User: The target is dihydrodipicolinate reductase from Paracoccaceae, and the binder is an antibody Fv.
Target sequence: MKSAAIAILLLIGASGAASAQEVWNRLKGLDLNNGLVAQRLRFDDGATQSFGEDGSTRYAGDTSRRGHWKVAEDKLCAAWPPTVDWACYRVHRSGDGKRLRFTAEDGSETFATYMSR
Starting VH and VL: VH: QVQLPESGPRLVKPSETLSLTCSVSGESITSGNYEWTWIRQHPGKGLEWIGNILSNGLAIYSPSLKTRLTISIDTSKNQFYLRLNSATAADTAVYYCARSLIVNINGPYFDAGLGVWGQGTTVTVSS VL: DIVMTQSPLSLPVTPGEPASISCRSSQSLVDPFGKSKLDWYLQKPGQSPQLLIYLASNRASGVPDRFSGSGSGTYFTLKISRVEAEDVGVYYCMQNLQYPDTFGQGTKVEIK

Predicted structure:
């Protein structure tokens, strides 16, 4: 059993479907990078995450982690030591610009809100 | 030259809050994606990591202290802070602030240890 | 928590002779890019710790060539090729792969 369980910790948030009434816009390439860099996110379960311009990421929750992130093939990819595997997600932003939706390869979704500065 | 002087009360009564300030001089606290870190050293003992904070306010705490611990940052004052509630004698220690070292070695950047340290401040928790 | 174990805990040395300190971690310290997240610090008497070696084998700025670090994964060594009187103090290894960051117990180096 490889490091898939640790990758799941990266984006553990409360499961929740976006309302059918919300507009979601895919973030790609530079827009995806700029939508994450220097931001602090709060997931629905209360955990937080930030994405450094230097490719670092920090997750603060029940178990906190240092990790690495990058944008590759228009997806957000992250790796969490001790694992060396990258897990990649499609990222959408809500129409009001306040929320993000992360979609894993298996189709599972997690949601986060940009935190106020 | 970056310097990290610690300040705060030297004597704290049991059950009260231990509060310390780290003042950053020689650079802006926002100048890099540094881990602004608190370390302590009990009398005659080794070093213990307490937690850190990023300039955007994301804080990470030692699990053993998490329920009593708050680390915060004020970028306009170029300072970060330690608050440890419900102090006991076991909290008696020298407290250090420190800044991470970030390096690029053939690829991504790494947090490569604690490159800058304050001089330390002794806090005694006693009646 | 990753436990860091240093050996020896006390190391009397003669100036001019080599010295070696080991550090073992309870888990691998290798990150996804192949770097071991292990540092060495020296705390001289009455002073704050200072970084000597980062990422297992890289000397920090201003650290003399007589200090070298080696190892990967779970076993690491700090070597001083020729000990000088100014090298006395307590040496600590530290890992920052997983929170909480943890230190070894320290190795006290002193002149015989």
């Amino acid at each position: 059993m490889k490091s898939a369980a640790i990758a799941i910790l990266l984006l553990i948030g409360a499961s929740g479907a976006a309302s059918a009434q919300e507009v979601w816009n895919r973030l790609k390439g530079l827009d995806l990078n700029n939508g994450l860099v220097a931001q602090r996110l709060r997931f629905d379960d209360g955990a937080t995450q930030s994405f450094g311009e230097d490719g670092s990421t920090r997750y603060a929750g029940d178990t906190s982690r240092r990790g690495h992130w990058k944008v590759a093939e228009d997806k957000l990819c992250a790796a969490w030591p001790p694992t060396v595997d990258w897990a990649c997600y499609r990222v959408h932003r809500s129409g009001d610009g306040k929320r993000l939706r992360f979609t894993a390869e298996d189709g599972s979704e997690t949601f986060a809100t940009y935190m106020s500065r | 030259q970056v310097q990290l002087p610690e300040s705060g009360p030297r004597l704290v009564k049991p059950s009260e809050t231990l509060s310390l300030t780290c003042s950053v001089s020689g650079e802006s606290i926002t100048s890099g994606n540094y881990e602004w870190t608190w370390i302590r050293q009990h009398p005659g003992k080794g070093l213990e990591w307490i937690g850190n904070i990023l300039s955007n306010g994301l804080a990470i705490y030692s699990p053993s202290l998490k329920t009593r611990l708050t680390i915060s940052i004020d970028t306009s004052k170029n300072q970060f802070y330690l608050r440890l509630n419900s102090a006991t004698a076991a909290d008696t220690a020298v407290y250090y602030c420190a800044r991470s070292l970030i390096v690029n070695i053939n690829g991504p950047y790494f947090d490569a240890g604690l490159g800058v340290w304050g001089q330390g401040t002794t806090v005694t928790v006693s009646s | 928590d990753i436990v860091m174990t240093q050996s020896p805990l006390s190391l009397p040395v003669t100036p001019g002779e080599p010295a070696s300190i080991s550090c073992r971690s309870s888990q691998s310290l290798v990150d996804p890019f192949g770097k071991s997240k292990l540092d060495w610090y020296l705390q001289k008497p009455g002073q704050s710790p200072q970084l000597l070696i980062y990422l297992a084998s890289n000397r920090a700025s201003g650290v003399p060539d007589r200090f070298s670090g080696s190892g990967s994964g779970t076993y690491f060594t700090l070597k001083i090729s020729r000990v000088e009187a100014e090298d006395v103090g307590v040496y600590y290894c530290m890992q920052n792969l997983q929170y909480p960051d943890t230190f070894g117990q320290g190795t006290k180096v002193e002149i015989k």
Structures and binding outcomes here are all computed, not measured, so every effect on binding is a prediction.
Counting residues sequentially along each chain, the first design pairs two VL mutations, F33Y in CDR-L1 and Q98Y in CDR-L3. Does F33Y plus Q98Y improve binding to the target?

Advisor: Yes, it is predicted to bind better, and it becomes the baseline. VL Y33 stays packed against the target's H68 and W86, just as F33 was. The clearer change is at 98: Q98 only grazes the target's P81 and P82, while Y98 packs against P81. VL P32 loses its contact with the target's V84. An aromatic ring probably covers a proline better than a polar amide does, but the two mutations aren't separated.

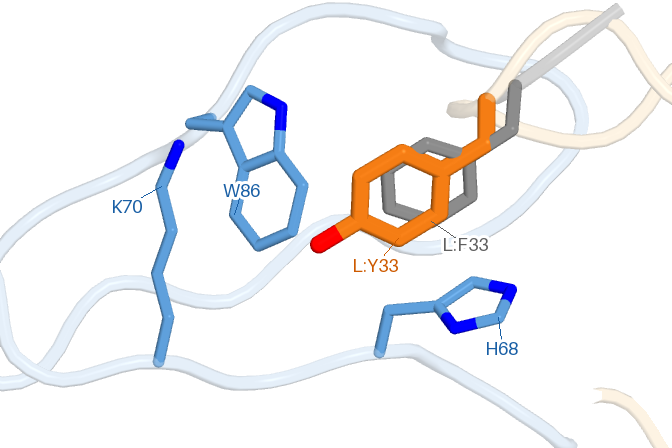
VL F33Y beside the target's H68, K70 and W86, with the old side chain in gray, the new one in orange and the target's residues in blue. The close-ups each come from a single predicted structure, whose polar contacts are dashed; only those that persist from model to model count as bonds in the text.

User: Next, VH I102W in CDR-H3 comes with VL Y98S in CDR-L3. Could I102W plus Y98S cost the binder some of its grip on the target?

Advisor: Yes, the modelled grip loosens, so the baseline stays. VH I102 sits near the target's D54 with little real contact, and W102 finds no steady contact at all. VL Y98 gives up its packing on P81, and S98 merely skims P81 and P82. Elsewhere, VH F110 comes away from the target's H68, and two VL hydrogen bonds go: D31 to H68 and Y99 to R66. VL P32 gains W86. Serine is probably too small to replace tyrosine's cover over the prolines, though I102W may share the blame.

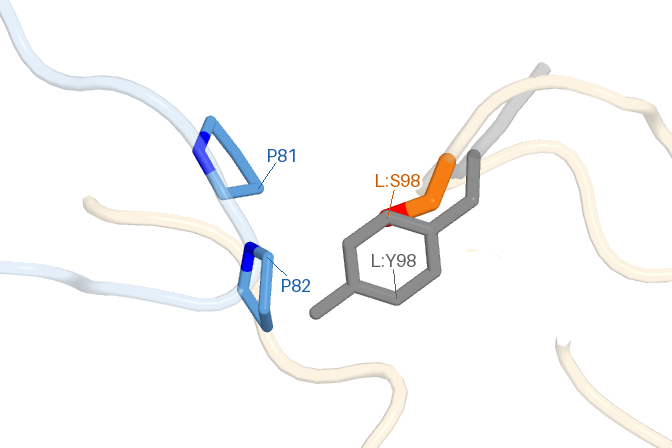
VL Y98S beside the target's P81 and P82.

User: Now VH L58H in CDR-H2 and VL L97D in CDR-L3. Does the L58H plus L97D variant represent an improvement in binding to the target?

Advisor: No, a large predicted regression; the baseline is unchanged. VH L58 packs on the target's R40, T48, Q49, S50 and A60. H58 gains hydrogen bonds to T48 and S50 and packs on R58, but no longer packs on R40 or T48. VL L97 packs on P81, whereas D97 makes only marginal contact with R66, P81 and P82. A charged aspartate is likely a poor substitute for a greasy leucine against proline. How much each mutation contributes is unknown.

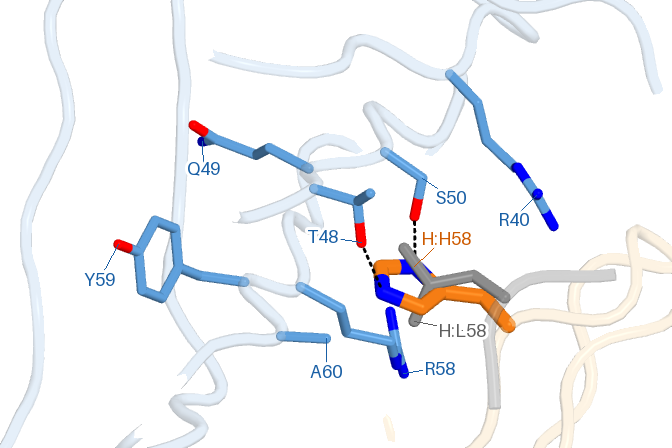
VH L58H beside the target's R40, T48, Q49, S50, R58, Y59 and A60.

User: The next design has VH E35K in CDR-H1 and VL L97F in CDR-L3. Does E35K plus L97F improve binding to the target?

Advisor: No, it is predicted to make binding much worse, and the baseline holds. In the baseline, VH E35 forms salt bridges with the target's R58 and R66 and packs on R58, while VL L97 packs on P81. The model can't place this variant reliably, so there are no new contacts to compare. K35 would point a positive charge at two arginines, and that repulsion is a likely reason. What L97F adds to the loss can't be told.

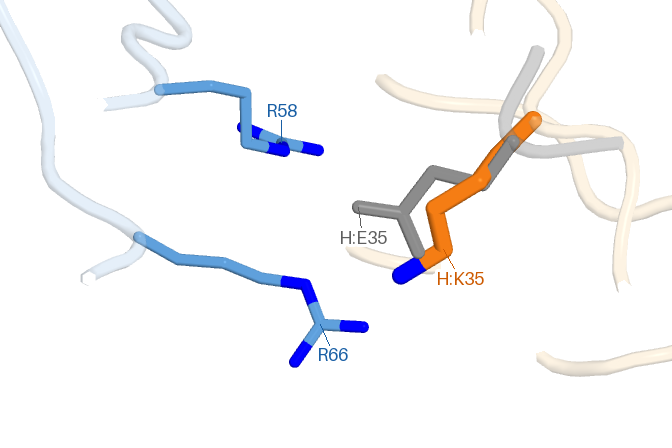
VH E35K, laid onto the earlier design's pose, beside the target's R58 and R66.

User: What about VH D111S in CDR-H3 with VL L97Y in CDR-L3? Could D111S plus L97Y cost the binder some of its grip on the target?

Advisor: Yes, the grip is expected to loosen, and the baseline is kept. VH D111 has a salt bridge with the target's R58; S111 keeps only a hydrogen bond to it. VL Y97 still packs on P81, as L97 did. Nearby, VL D31 packs on H68, and VL P32 swaps P81 for V84 and W86. Losing a negative charge opposite R58 is a plausible cause, but L97Y can't be cleared.

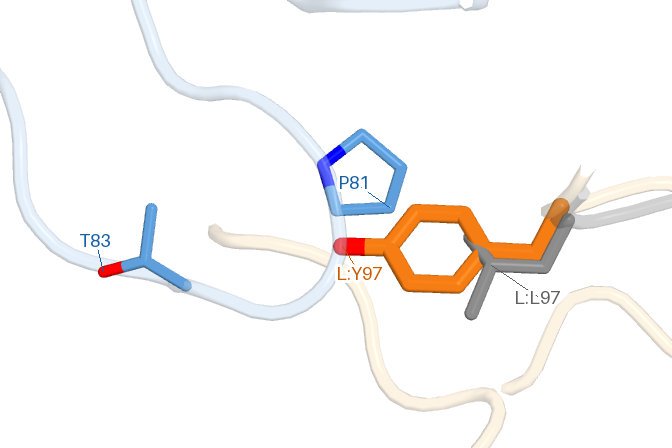
VL L97Y beside the target's P81 and T83.

User: Two more VL mutations: D31T in CDR-L1 and Y99D in CDR-L3. Does the D31T plus Y99D variant represent an improvement in binding to the target?

Advisor: No, a large regression by prediction, so the baseline remains. VL D31 hydrogen-bonds to the target's H68. VL Y99 packs on S64, R65 and R66 and also hydrogen-bonds to R66. The variant has no trustworthy modelled placement, so the fate of those contacts is unknown. D99 would bring a negative charge towards arginines, which sounds favorable, so the loss of tyrosine's broad ring may matter more. D31T could contribute too.

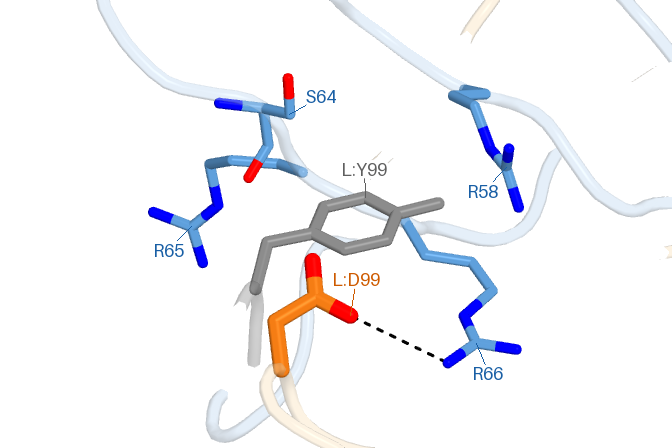
VL Y99D beside the target's R58, S64, R65 and R66.

User: Then VL Y33W in CDR-L1 and VL N96R in CDR-L3. Does Y33W plus N96R improve binding to the target?

Advisor: No, it makes predicted binding much worse, and the baseline stands. VL Y33 packs on the target's H68 and W86, and the backbone of VL N96 hydrogen-bonds to R66. With both mutations, the model no longer settles on a dependable interface. R96 would put a positive charge near R66, so repulsion is one possible reason. W33 is also bulkier than Y33, and the design doesn't separate the two.

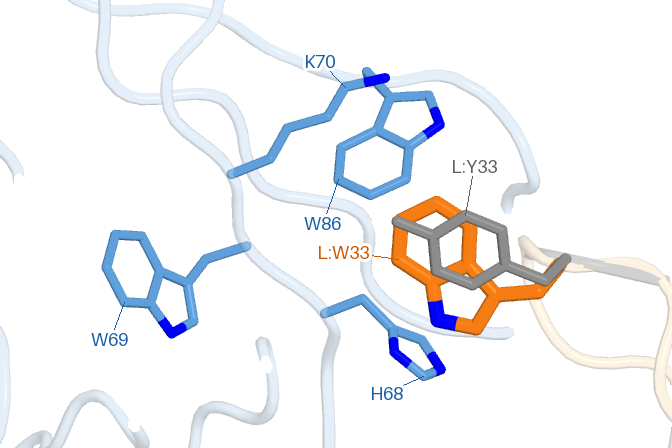
VL Y33W, laid onto the earlier design's pose, beside the target's H68, W69, K70 and W86.

User: Back to VH 58 with L58F in CDR-H2, alongside VL P32I in CDR-L1. Could L58F plus P32I cost the binder some of its grip on the target?

Advisor: No, the grip tightens in the prediction, and this design is the new baseline. VH F58 keeps all of L58's contacts, R40, T48, Q49, S50 and A60, and adds the target's R58 and Y59. VL I32 keeps H68, A79 and P81 and adds V84 and W86. VH N33 now packs on D54, and the side chain of VH N56 hydrogen-bonds to the backbone of A38 and packs on R40. In exchange, the VH G57 backbone bond to R40, VH F110 on H68 and VL Y33 on W86 are lost. Larger hydrophobic side chains probably bury more of the target at both positions, with the credit shared.

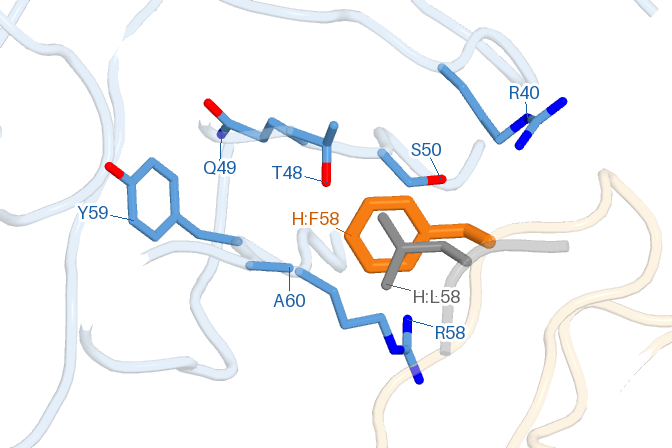
VH L58F beside the target's R40, T48, Q49, S50, R58, Y59 and A60.

User: Next come two CDR-H3 mutations in VH, N104S and D111E. Does the N104S plus D111E variant represent an improvement in binding to the target?

Advisor: Yes, a predicted improvement, and it becomes the baseline. The contacts don't explain why. VH 104 has no steady contact with the target before or after. VH E111 keeps D111's salt bridge with R58 but also lies close to the target's D54, a like charge that should be mildly unfavorable. What can be said is that this position tolerates a longer acid.

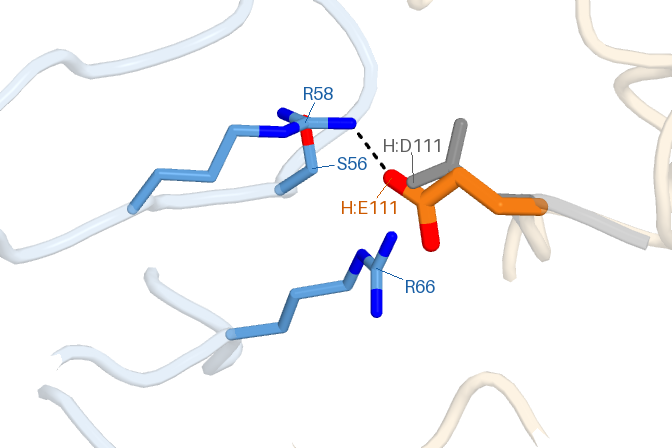
VH D111E beside the target's S56, R58 and R66.

User: Now two CDR-H2 mutations in VH, G57P and I60T. Does G57P plus I60T improve binding to the target?

Advisor: No, binding is predicted to be much worse, so the baseline carries on. VH G57 only brushes the target's R40, while VH I60 packs on A60 and S64. The variant's interface isn't modelled with confidence, so its contacts can't be read. Threonine is smaller and more polar than isoleucine and would probably cover A60 less well. Proline at 57 is an equally open suspect.

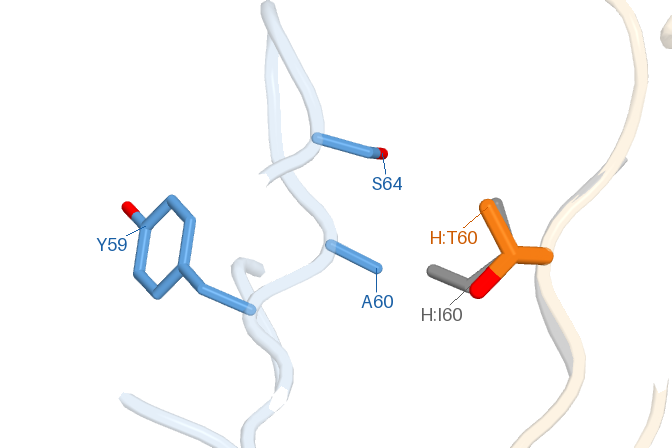
VH I60T, laid onto the earlier design's pose, beside the target's Y59, A60 and S64.

User: I60T returns, this time with VH E35W in CDR-H1. Could E35W plus I60T cost the binder some of its grip on the target?

Advisor: Yes, the computed grip loosens greatly, and the baseline is retained. VH E35 packs on the target's R58 and forms salt bridges with R58 and R66; I60 packs on A60 and S64. Again there is no reliable placement to show what replaces them. Tryptophan carries no charge, so W35 can't form those salt bridges, which likely hurts. I60T may add to the damage.

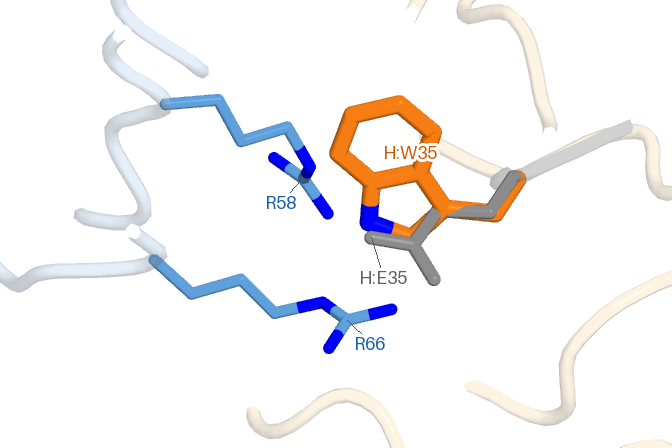
VH E35W, laid onto the earlier design's pose, beside the target's R58 and R66.

User: Next, VL Y33T in CDR-L1 with VL N96I in CDR-L3. Does the Y33T plus N96I variant represent an improvement in binding to the target?

Advisor: No, a regression in the prediction, and the baseline is unchanged. VL Y33 packs on the target's H68, which T33 hardly reaches. VL I96 keeps the hydrogen bond to R66, since the backbone makes it. Two other contacts go: VH N56's hydrogen bond to the backbone of A38, and VL I32's packing on P81. Threonine has no aromatic ring to lay against H68, a likely part of the loss, though N96I isn't ruled out.

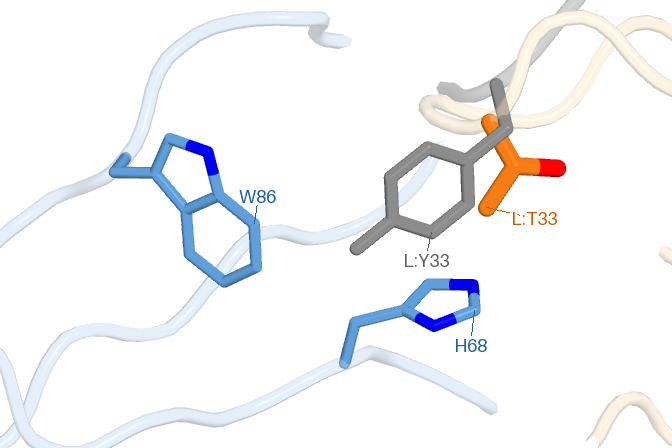
VL Y33T beside the target's H68 and W86.

User: Then VH E35D in CDR-H1 and VH I102L in CDR-H3. Does E35D plus I102L improve binding to the target?

Advisor: No, it's predicted to be roughly neutral, so the baseline isn't replaced. VH D35 keeps the salt bridge with the target's R58 but loses the one with R66 and the packing on R58. L102 has no steady contact, and I102 had little. VH L54 also leaves R58. Against that, VH K66 hydrogen-bonds to the backbone of G61, VL Y99 hydrogen-bonds to R58, and VH E111 is no longer close to D54. These gains and losses may simply offset each other, with the negative charge at 35 preserved.

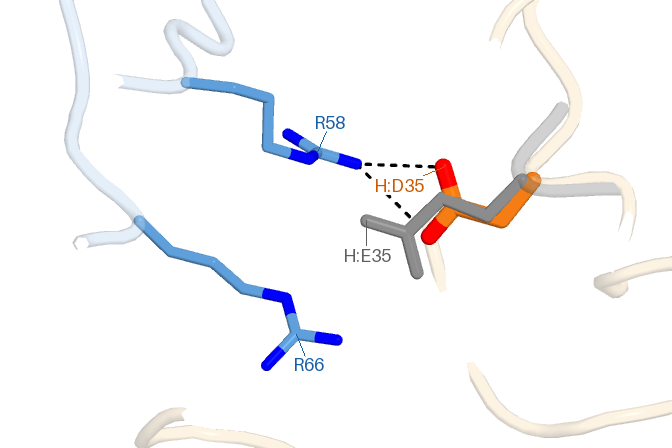
VH E35D beside the target's R58 and R66.

User: And VH F58I in CDR-H2 with VL Y98Q in CDR-L3? Could F58I plus Y98Q cost the binder some of its grip on the target?

Advisor: Yes, the grip is predicted to loosen greatly, and the baseline stays. VH F58 packs on the target's R40, T48, Q49, S50, R58, Y59 and A60; I58 keeps only R40. VL Q98 still packs on P82, as Y98 does, and VL L97 gains P82. VH E35 loses its packing on R58, and VH N56 its hydrogen bond to the backbone of A38. Isoleucine is smaller than phenylalanine and lacks its ring, which probably explains much of the lost contact, but Y98Q came along too.

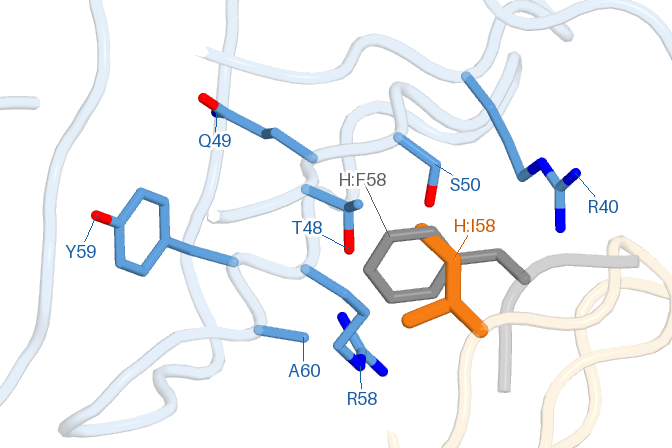
VH F58I beside the target's R40, T48, Q49, S50, R58, Y59 and A60.

User: Which design is best overall?

Advisor: The one that added N104S and D111E. It differs from the start by L58F, N104S and D111E in VH and P32I, F33Y and Q98Y in VL. It is predicted to bind far better than the start, with a confidently modelled interface.
Final VH and VL: VH: QVQLPESGPRLVKPSETLSLTCSVSGESITSGNYEWTWIRQHPGKGLEWIGNILSNGFAIYSPSLKTRLTISIDTSKNQFYLRLNSATAADTAVYYCARSLIVSINGPYFEAGLGVWGQGTTVTVSS VL: DIVMTQSPLSLPVTPGEPASISCRSSQSLVDIYGKSKLDWYLQKPGQSPQLLIYLASNRASGVPDRFSGSGSGTYFTLKISRVEAEDVGVYYCMQNLYYPDTFGQGTKVEIK

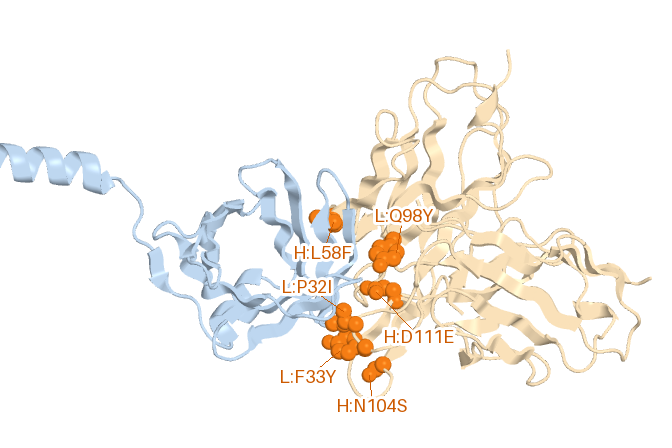
The whole final complex, with the target in pale blue, the binder in pale orange and the side chains that differ from the start as orange spheres.

User: So what does this target want from a binder?

Advisor: The predictions favor negative charge facing the target's R58 and R66. VH 35 should be an acid: glutamate or aspartate serves, while lysine and tryptophan appear only in much worse designs. VH 111 also favors an acid over serine. VL D101 has a salt bridge with R66 but was never varied.

VH 58 wants a large, flat hydrophobic side chain. Phenylalanine covers the most target surface, and histidine and isoleucine both feature in large losses. VH 60 favors isoleucine on A60 and S64; threonine fails twice, each time with a partner mutation.

On the light chain, isoleucine suits VL 32, where it reaches H68, A79, P81, V84 and W86. Tyrosine suits VL 33 against H68, while tryptophan and threonine both come with losses. Leucine at VL 97 and tyrosine at VL 98 cover P81 and P82; avoid aspartate at 97 and serine at 98. VL Y99 is best kept for S64, R65 and R66. VL 96 bonds through its backbone, but arginine there is a risk beside R66.

Every design paired two mutations, so these position-by-position preferences remain inferences.